The target was a YbgC/FadM family acyl-CoA thioesterase from Clostridia.

Target sequence: MNYYDFEIRPRYEETDQMGVVYHGNYYRYFEVGRCEYLRSLGYSYRGLEEAGIILPVVESSCRYRVPILYDQEIIIRTFIETFKGVKIAFLYQLLDKETGQLLAEGQTLHAFVDKAMRPLRVSRLDEAFVKAIEDAMEGKASQKIKE

Starting minibinder sequence: GLSKKEFKKEAKEKFKKIIEIVKNKGKYSEEEFKRRNGKATRKLMKVVVKYAASQEKKEKIQNSFFKYLYKLVPNGPSKNSLKEFEKLLKKVTQ

Folding the sequences together gives this model.
Amino acid sequence: MNYYDFEIRPRYEETDQMGVVYHGNYYRYFEVGRCEYLRSLGYSYRGLEEAGIILPVVESSCRYRVPILYDQEIIIRTFIETFKGVKIAFLYQLLDKETGQLLAEGQTLHAFVDKAMRPLRVSRLDEAFVKAIEDAMEGKASQKIKE
Amino acid sequence: GLSKKEFKKEAKEKFKKIIEIVKNKGKYSEEEFKRRNGKATRKLMKVVVKYAASQEKKEKIQNSFFKYLYKLVPNGPSKNSLKEFEKLLKKVTQ
Repeated sequence: MNYYDFEIRPRYEETDQMGVVYHGNYYRYFEVGRCEYLRSLGYSYRGLEEAGIILPVVESSCRYRVPILYDQEIIIRTFIETFKGVKIAFLYQLLDKETGQLLAEGQTLHAFVDKAMRPLRVSRLDEAFVKAIEDAMEGKASQKIKE
Repeated sequence: GLSKKEFKKEAKEKFKKIIEIVKNKGKYSEEEFKRRNGKATRKLMKVVVKYAASQEKKEKIQNSFFKYLYKLVPNGPSKNSLKEFEKLLKKVTQ
């Protein structure tokens, strides 16, 4: 399964008094990873919305393994798990950049909808967009820089 | 991996370092305290993960420490926390 890596550091305000990242912020990290993955394929959420494609979250989950802490360098590793029907699903791993330690895992499920919030089937999406996603899932995209 | 005895010894040492940092909280700015506490906490969790990697119930062990550390969050550990931490070490190494 091919993936896209994006590096972040937790911000001061994302952490509690002890410097531990609030667990709700893990979903923000997933969103960053997802958005950056799509951007690496040439697509932004704003651009998709302008083209009449909205991508609301339907389901999400997170498994916490090791606390994430202020000033820790982490990698958001994002995978496209499924892309069919009216849906796209992403998987996430949060990794310690220095050691590769798995810190958390997550999953989000999204539906493609138009501006009226009606489902859009993948078969009706722009062909270039569909090909970009499918190529990324197969390892034909610009993910060549990750090791 | 770490033996049970090595794990308990190393984990306890790393936890005591966190206690020391919390005791000295007033010596640091809030940002520097978060940085120091974060580094020490990561060192403890590296030991936990190293031990857990060779264990059948790897995920349960890691989750037990995550929950314990998160429980401490408002105030952080003190010397009084050491007894609870030792009970956790015993529980996960049974």

All structures and binding outcomes here were predicted by computation, and none was measured in an assay.

## Round 1: R42Y

R42Y replaced an arginine in binder helix 2, whose contacts were unknown because the starting template had no reliable placement on the target. Engineered into the template, it was predicted to loosen binding. The variant could not be placed either, leaving the loss unexplained.

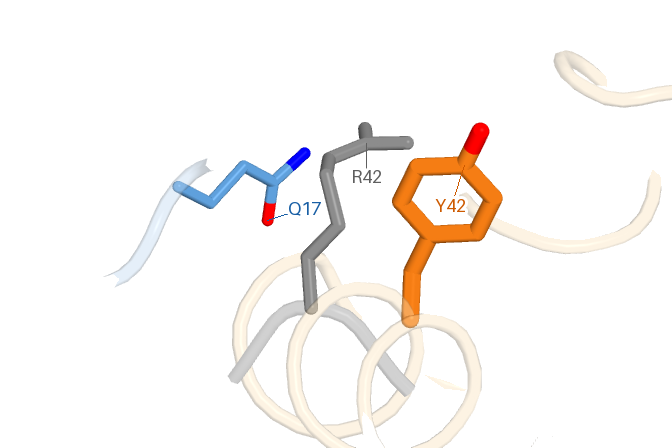
R42Y near target Gln17, with the old binder laid onto the new pose, the old side chain gray, the new one orange and target residues blue. Throughout, dashed lines are the polar contacts of just the one model drawn; the discussion ignores those that don't recur across predictions.

## Round 2: E59M

E59M removed a negative charge from helix 3, with no known partner. The mutant was expected to bind about as well as the template. Its pose remained uncertain, and Glu59 stayed.

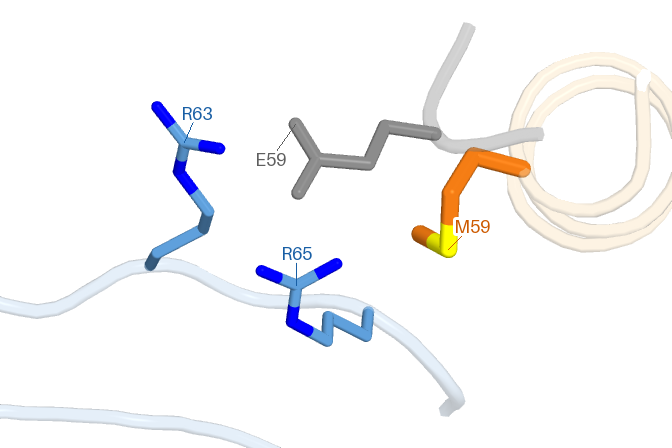
E59M near target Arg63 and Arg65.

## Round 3: R35F

R35F exchanged another helix 2 arginine for an aromatic residue. Once it was introduced, the modelled interaction weakened. No dependable pose showed why.

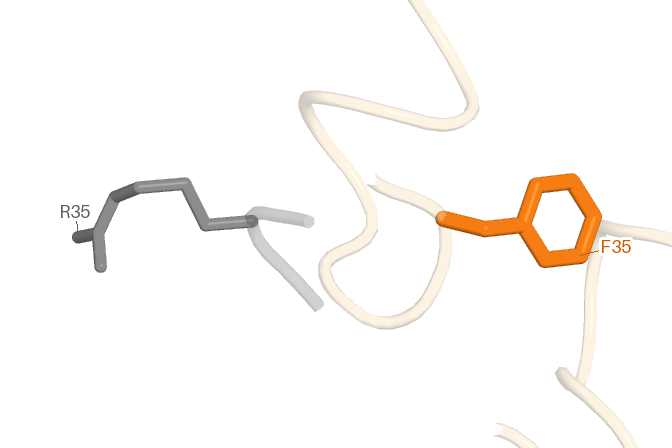
R35F, with the old binder laid onto the new pose and no target residue close enough to draw.

## Round 4: K34I/L69M

K34I/L69M altered binder Lys34 in helix 2 and Leu69 in helix 3, both without known contacts. All told, the variant was predicted to bind more weakly. Its placement was unclear, and neither change could be blamed individually.

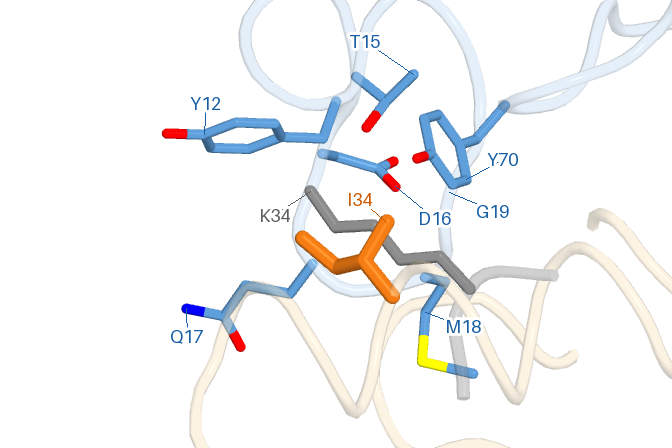
K34I near target Tyr12, Thr15 through Gly19, and Tyr70.

## Round 5: N37D

N37D turned a neutral amide in helix 2 into an acid. Following this change, the computed complex was less stable. There were still no trustworthy contacts to interpret, and the starting design remained the template.

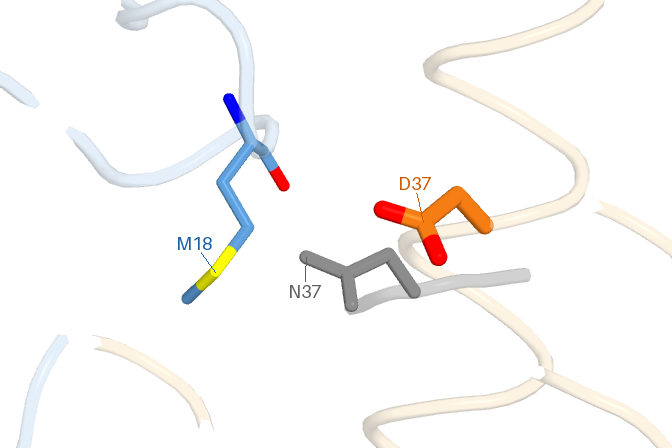
N37D beside target Met18.

## Round 6: E31Y/N63D

E31Y/N63D replaced Glu31 in helix 2 and Asn63 in helix 3, whose partners were unknown. The pair tightened predicted binding and was carried forward. A credible pose emerged, with binder Tyr31 lying against target Tyr12 and Tyr70 and hydrogen bonding to the latter. Binder Asp63 made no consistent contact, so aromatic packing seemed the likelier cause, although neither change was tested alone.

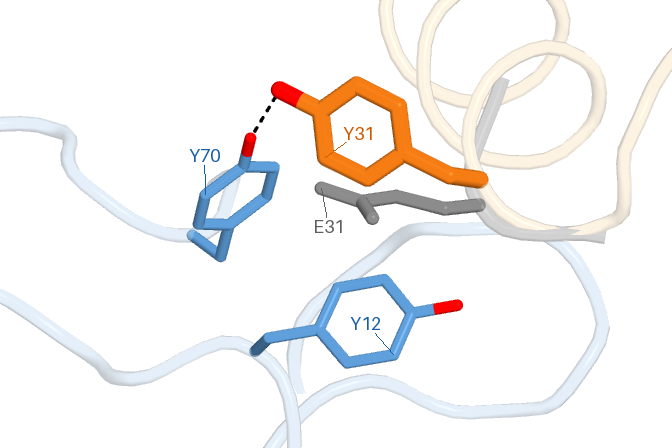
E31Y near target Tyr12 and Tyr70, with the old binder laid onto the new pose.

## Round 7: N37L/P74A

N37L/P74A replaced Asn37, which hydrogen bonded to the backbone of target Met18, and helix 3 Pro74, which touched target Gln17. The mutant was expected to bind more avidly and became the template.

Binder Leu37, Thr41 and Leu69 now gathered around target Met18, while binder Ala74 had no steady partner. Binder Tyr70 left target His23 and hydrogen bonded to target Asp16, which binder Val73 no longer touched. Enclosing the hydrophobic methionine may have helped, as may removing a proline from a helix.

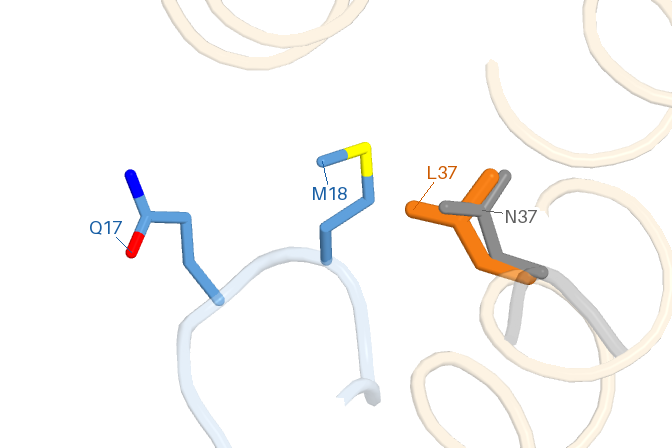
N37L beside target Gln17 and Met18.

## Round 8: L37F

L37F enlarged the leucine resting on target Met18. Once it was introduced, the predicted interaction weakened sharply, and the pose became unreliable. Given the earlier aspartate result, this position seemed to suit a moderately sized hydrophobic side chain better than an acid or a rigid ring.

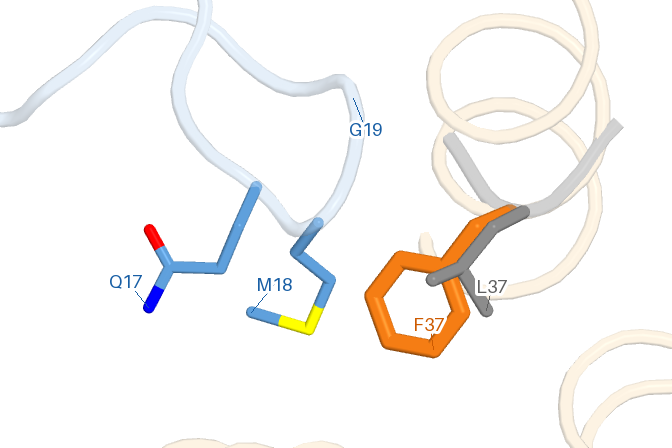
L37F laid onto the earlier pose, near target Gln17, Met18 and Gly19.

## Round 9: E59Q/Y70L

E59Q/Y70L altered two helix 3 residues. Binder Glu59 formed a salt bridge with target Arg63, while binder Tyr70 touched target Asp16 and Met18 and hydrogen bonded to the aspartate. All told, the variant was predicted to bind far more weakly. It had no dependable pose, and losing either polar interaction could have contributed.

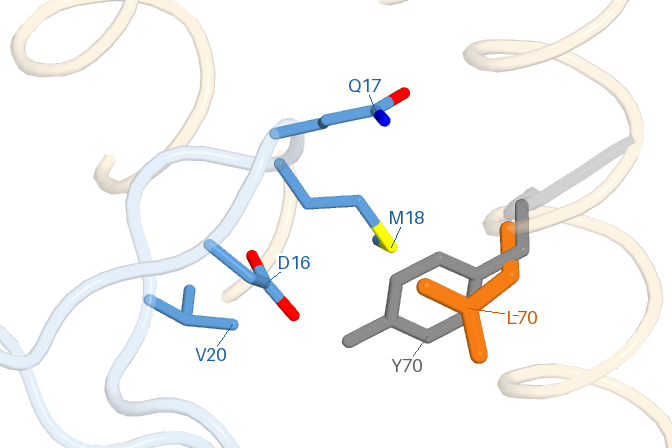
Y70L near target Asp16, Gln17, Met18 and Val20.

## Round 10: K34F/L69I

K34F/L69I replaced binder Lys34, which lay against target Tyr12, Thr15 and Gly19 and hydrogen bonded to Thr15 and the Asp16 backbone. Binder Leu69 touched target Met18. Following both changes, the modelled complex was much less stable, and its pose became uncertain. As in round 4, the lysine's hydrogen-bonding amine was removed, but the accompanying change could also have been responsible.

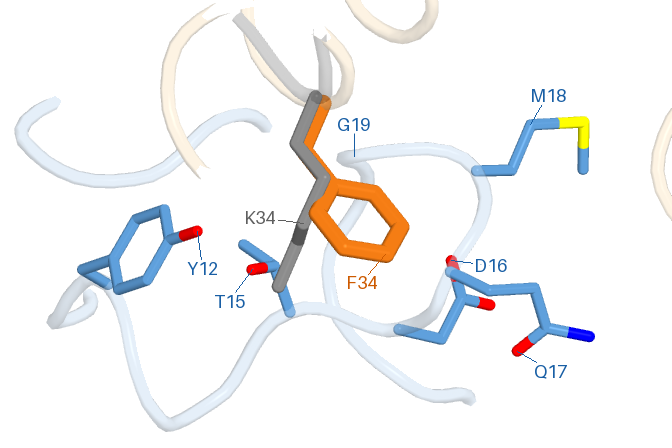
K34F laid onto the earlier pose, near target Tyr12 and Thr15 through Gly19.

## Round 11: Y70L

Y70L alone removed the binder tyrosine that met target Asp16 and Met18. Engineered into the template, it greatly loosened predicted binding, and no reliable pose survived. This change was therefore enough to produce a loss like that of round 9, probably because leucine lacks both the ring and the hydroxyl that can pair with an aspartate.

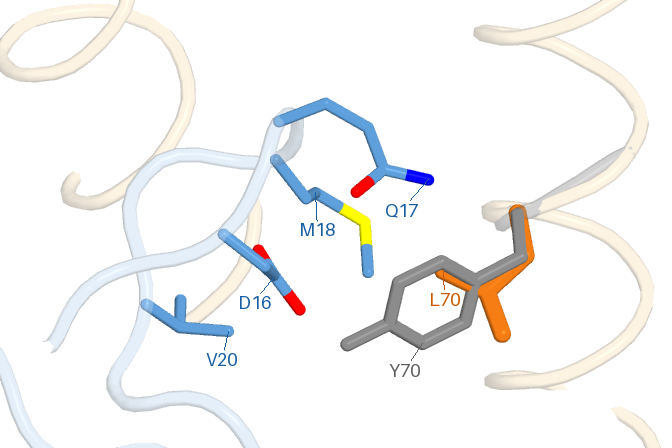
Y70L laid onto the earlier pose, near target Asp16, Gln17, Met18 and Val20.

## Round 12: T41L

T41L enlarged a helix 2 threonine touching target Met18. The mutant was expected to bind less avidly. Leu41 still reached the methionine, but binder Leu69 no longer did, and binder Tyr70 lost its packing against target Asp16. The extra bulk may have displaced these neighbors.

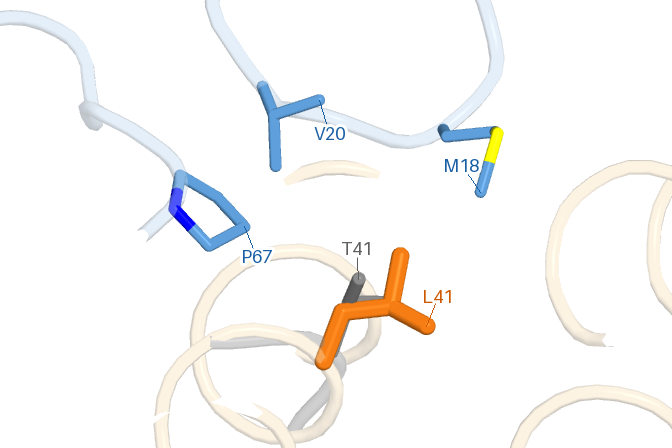
T41L near target Met18, Val20 and Pro67.

## Round 13: R42I

R42I replaced an arginine that lay along target Val66 and Leu69 and hydrogen bonded to target Gln72. Once it was introduced, the computed interaction weakened greatly. Ile42 touched target Pro67, Ile68 and Leu69 but made no hydrogen bond, suggesting a preference here for a flexible side chain with a polar tip.

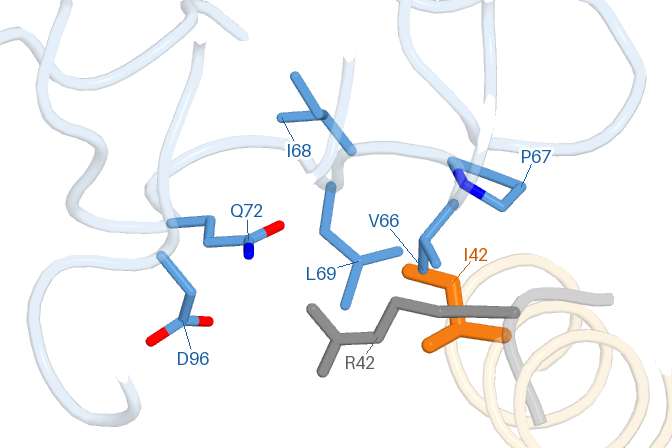
R42I near target Val66 through Leu69, Gln72 and Asp96.

## Round 14: F65I

F65I changed a helix 3 phenylalanine with no consistent target contact. All told, the variant was predicted to bind more strongly, and it became the template.

Ile65 had no steady partner either, but the pose shifted. Binder Glu30 gained a hydrogen bond to target Tyr12, binder Lys34 reached target Gln17, and binder Thr41 moved from target Met18 to target Leu69. Binder Gly38 lost a backbone hydrogen bond with target Met18, and binder Met45 left target Pro67. The benefit was probably indirect, perhaps through repacking of the binder's helices.

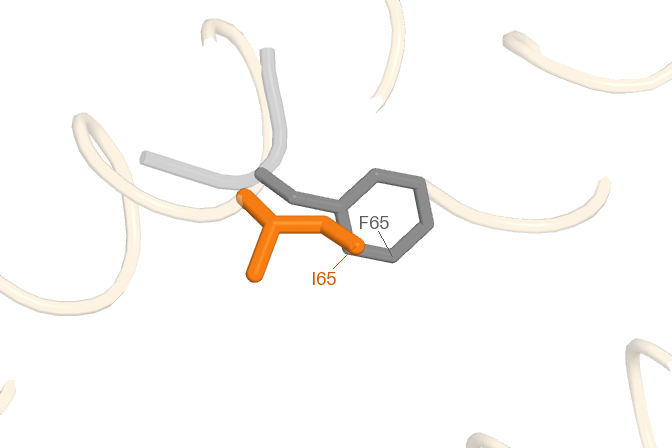
F65I, with the old binder laid onto the new pose and no target residue close enough to draw.

## Round 15: Q55E

Q55E put a charge on a helix 3 residue that hydrogen bonded to the backbone of target Leu102. Following the change, the predicted complex was about equally stable. Glu55 only grazed target Gln101 and Leu102, and binder Gln62 left target Val66, so the lost contacts seemed to matter little. Gln55 stayed.

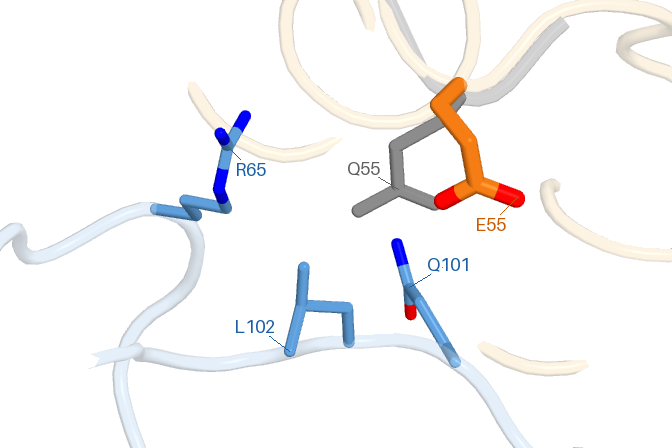
Q55E near target Arg65, Gln101 and Leu102.

## Round 16: G38S

G38S added a small side chain where helix 2 just brushed target Leu69. It tightened modelled binding and was kept. Ser38 lightly touched target Met18, Gly19, Leu69 and Tyr70, while binder Glu30 lost its bond to target Tyr12. These faint contacts did not clearly explain the gain, though serine may have filled a gap or steadied the helix.

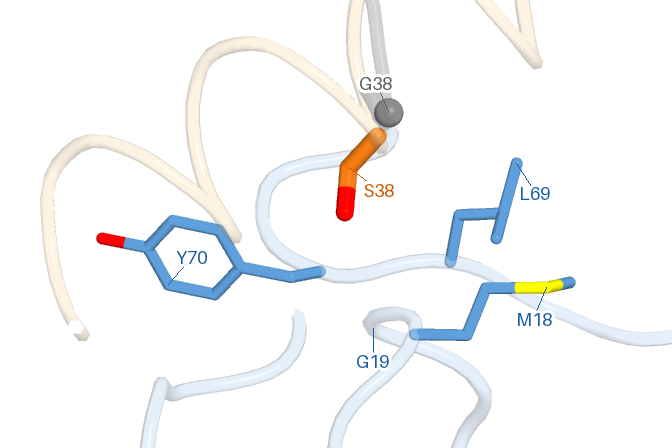
G38S among target Met18, Gly19, Leu69 and Tyr70.

## Round 17: R42Q/F66L

R42Q/F66L replaced Arg42, by then against target Leu69 and Gln72, and helix 3 Phe66, which spanned target Met18, Val20, Pro67 and Leu69. The mutant was expected to bind much as the template did and was not adopted.

Binder Gln42 kept both partners, and it and binder Ser38 gained hydrogen bonds to the backbone of target Tyr70. Binder Leu66 reached only target Val20 and Pro67. The new bonds may have offset the reduced packing.

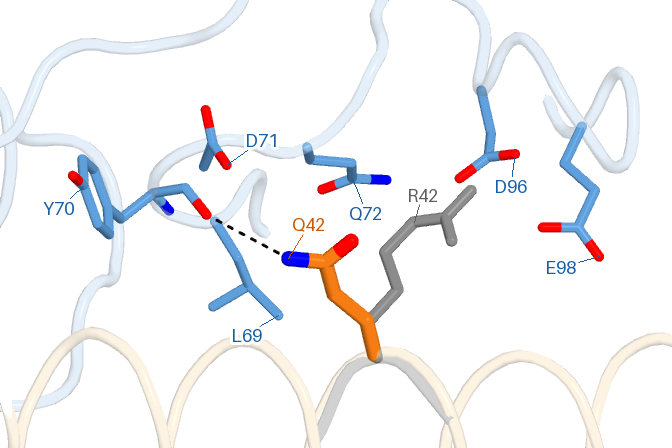
R42Q near target Leu69 through Gln72, Asp96 and Glu98.

## Round 18: V49L

V49L lengthened a helix 2 valine resting on target Thr99. Once it was introduced, the predicted interaction weakened sharply. Leu49 touched target Thr99 and Gln101, and binder Gln55 lost its bond to target Leu102. That bond had seemed dispensable in round 15, so crowding was a likelier explanation.

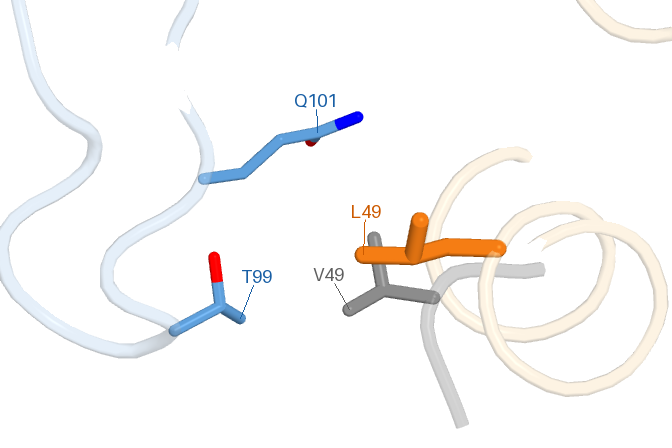
V49L beside target Thr99 and Gln101.

## The final design

The best design came from round 16 and carried E31Y/N37L/G38S/N63D/F65I/P74A. It was predicted to bind far better than the start, with a confidently modelled interface.

Final sequence: GLSKKEFKKEAKEKFKKIIEIVKNKGKYSEYEFKRRLSKATRKLMKVVVKYAASQEKKEKIQDSIFKYLYKLVANGPSKNSLKEFEKLLKKVTQ

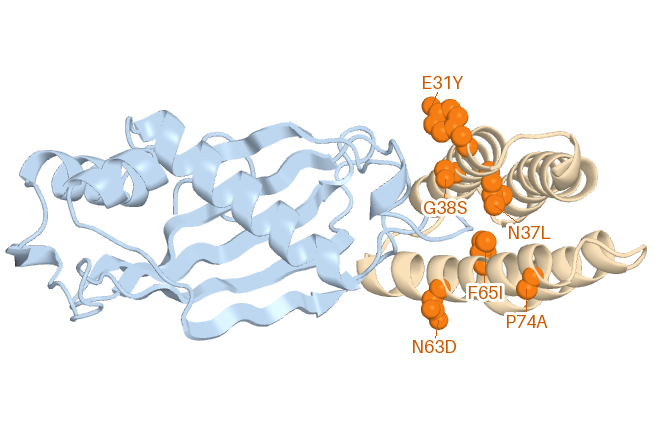
The final complex, with the target pale blue, the binder pale orange and side chains that differ from the start as orange spheres.

## What the target wanted

The predictions favored binder helices 2 and 3 lying across a target surface made mostly of loops. Binder Leu37, Phe66, Leu69, Tyr70 and Val73 gave target Met18 a hydrophobic surround. Binder Tyr70 also hydrogen bonded to target Asp16, and leucine was a poor substitute for it.

The favored design also placed binder Tyr31 against target Tyr12 and Tyr70, and used binder Lys34 to hydrogen bond with target Tyr12, Thr15 and Asp16, though neither position was tested alone. Binder position 38 preferred serine to glycine, 42 seemed to suit a flexible polar residue, and 65 preferred isoleucine to phenylalanine without steadily touching the target. Salt bridges joined binder Lys46 and Glu59 to target Glu98 and Arg65, respectively, but their value was not established.

The predictions argued against extra bulk at binder Leu37, Thr41 and Val49, and against exchanging the hydrogen-bonding side chains at binder positions 42 and 70 for purely hydrophobic ones.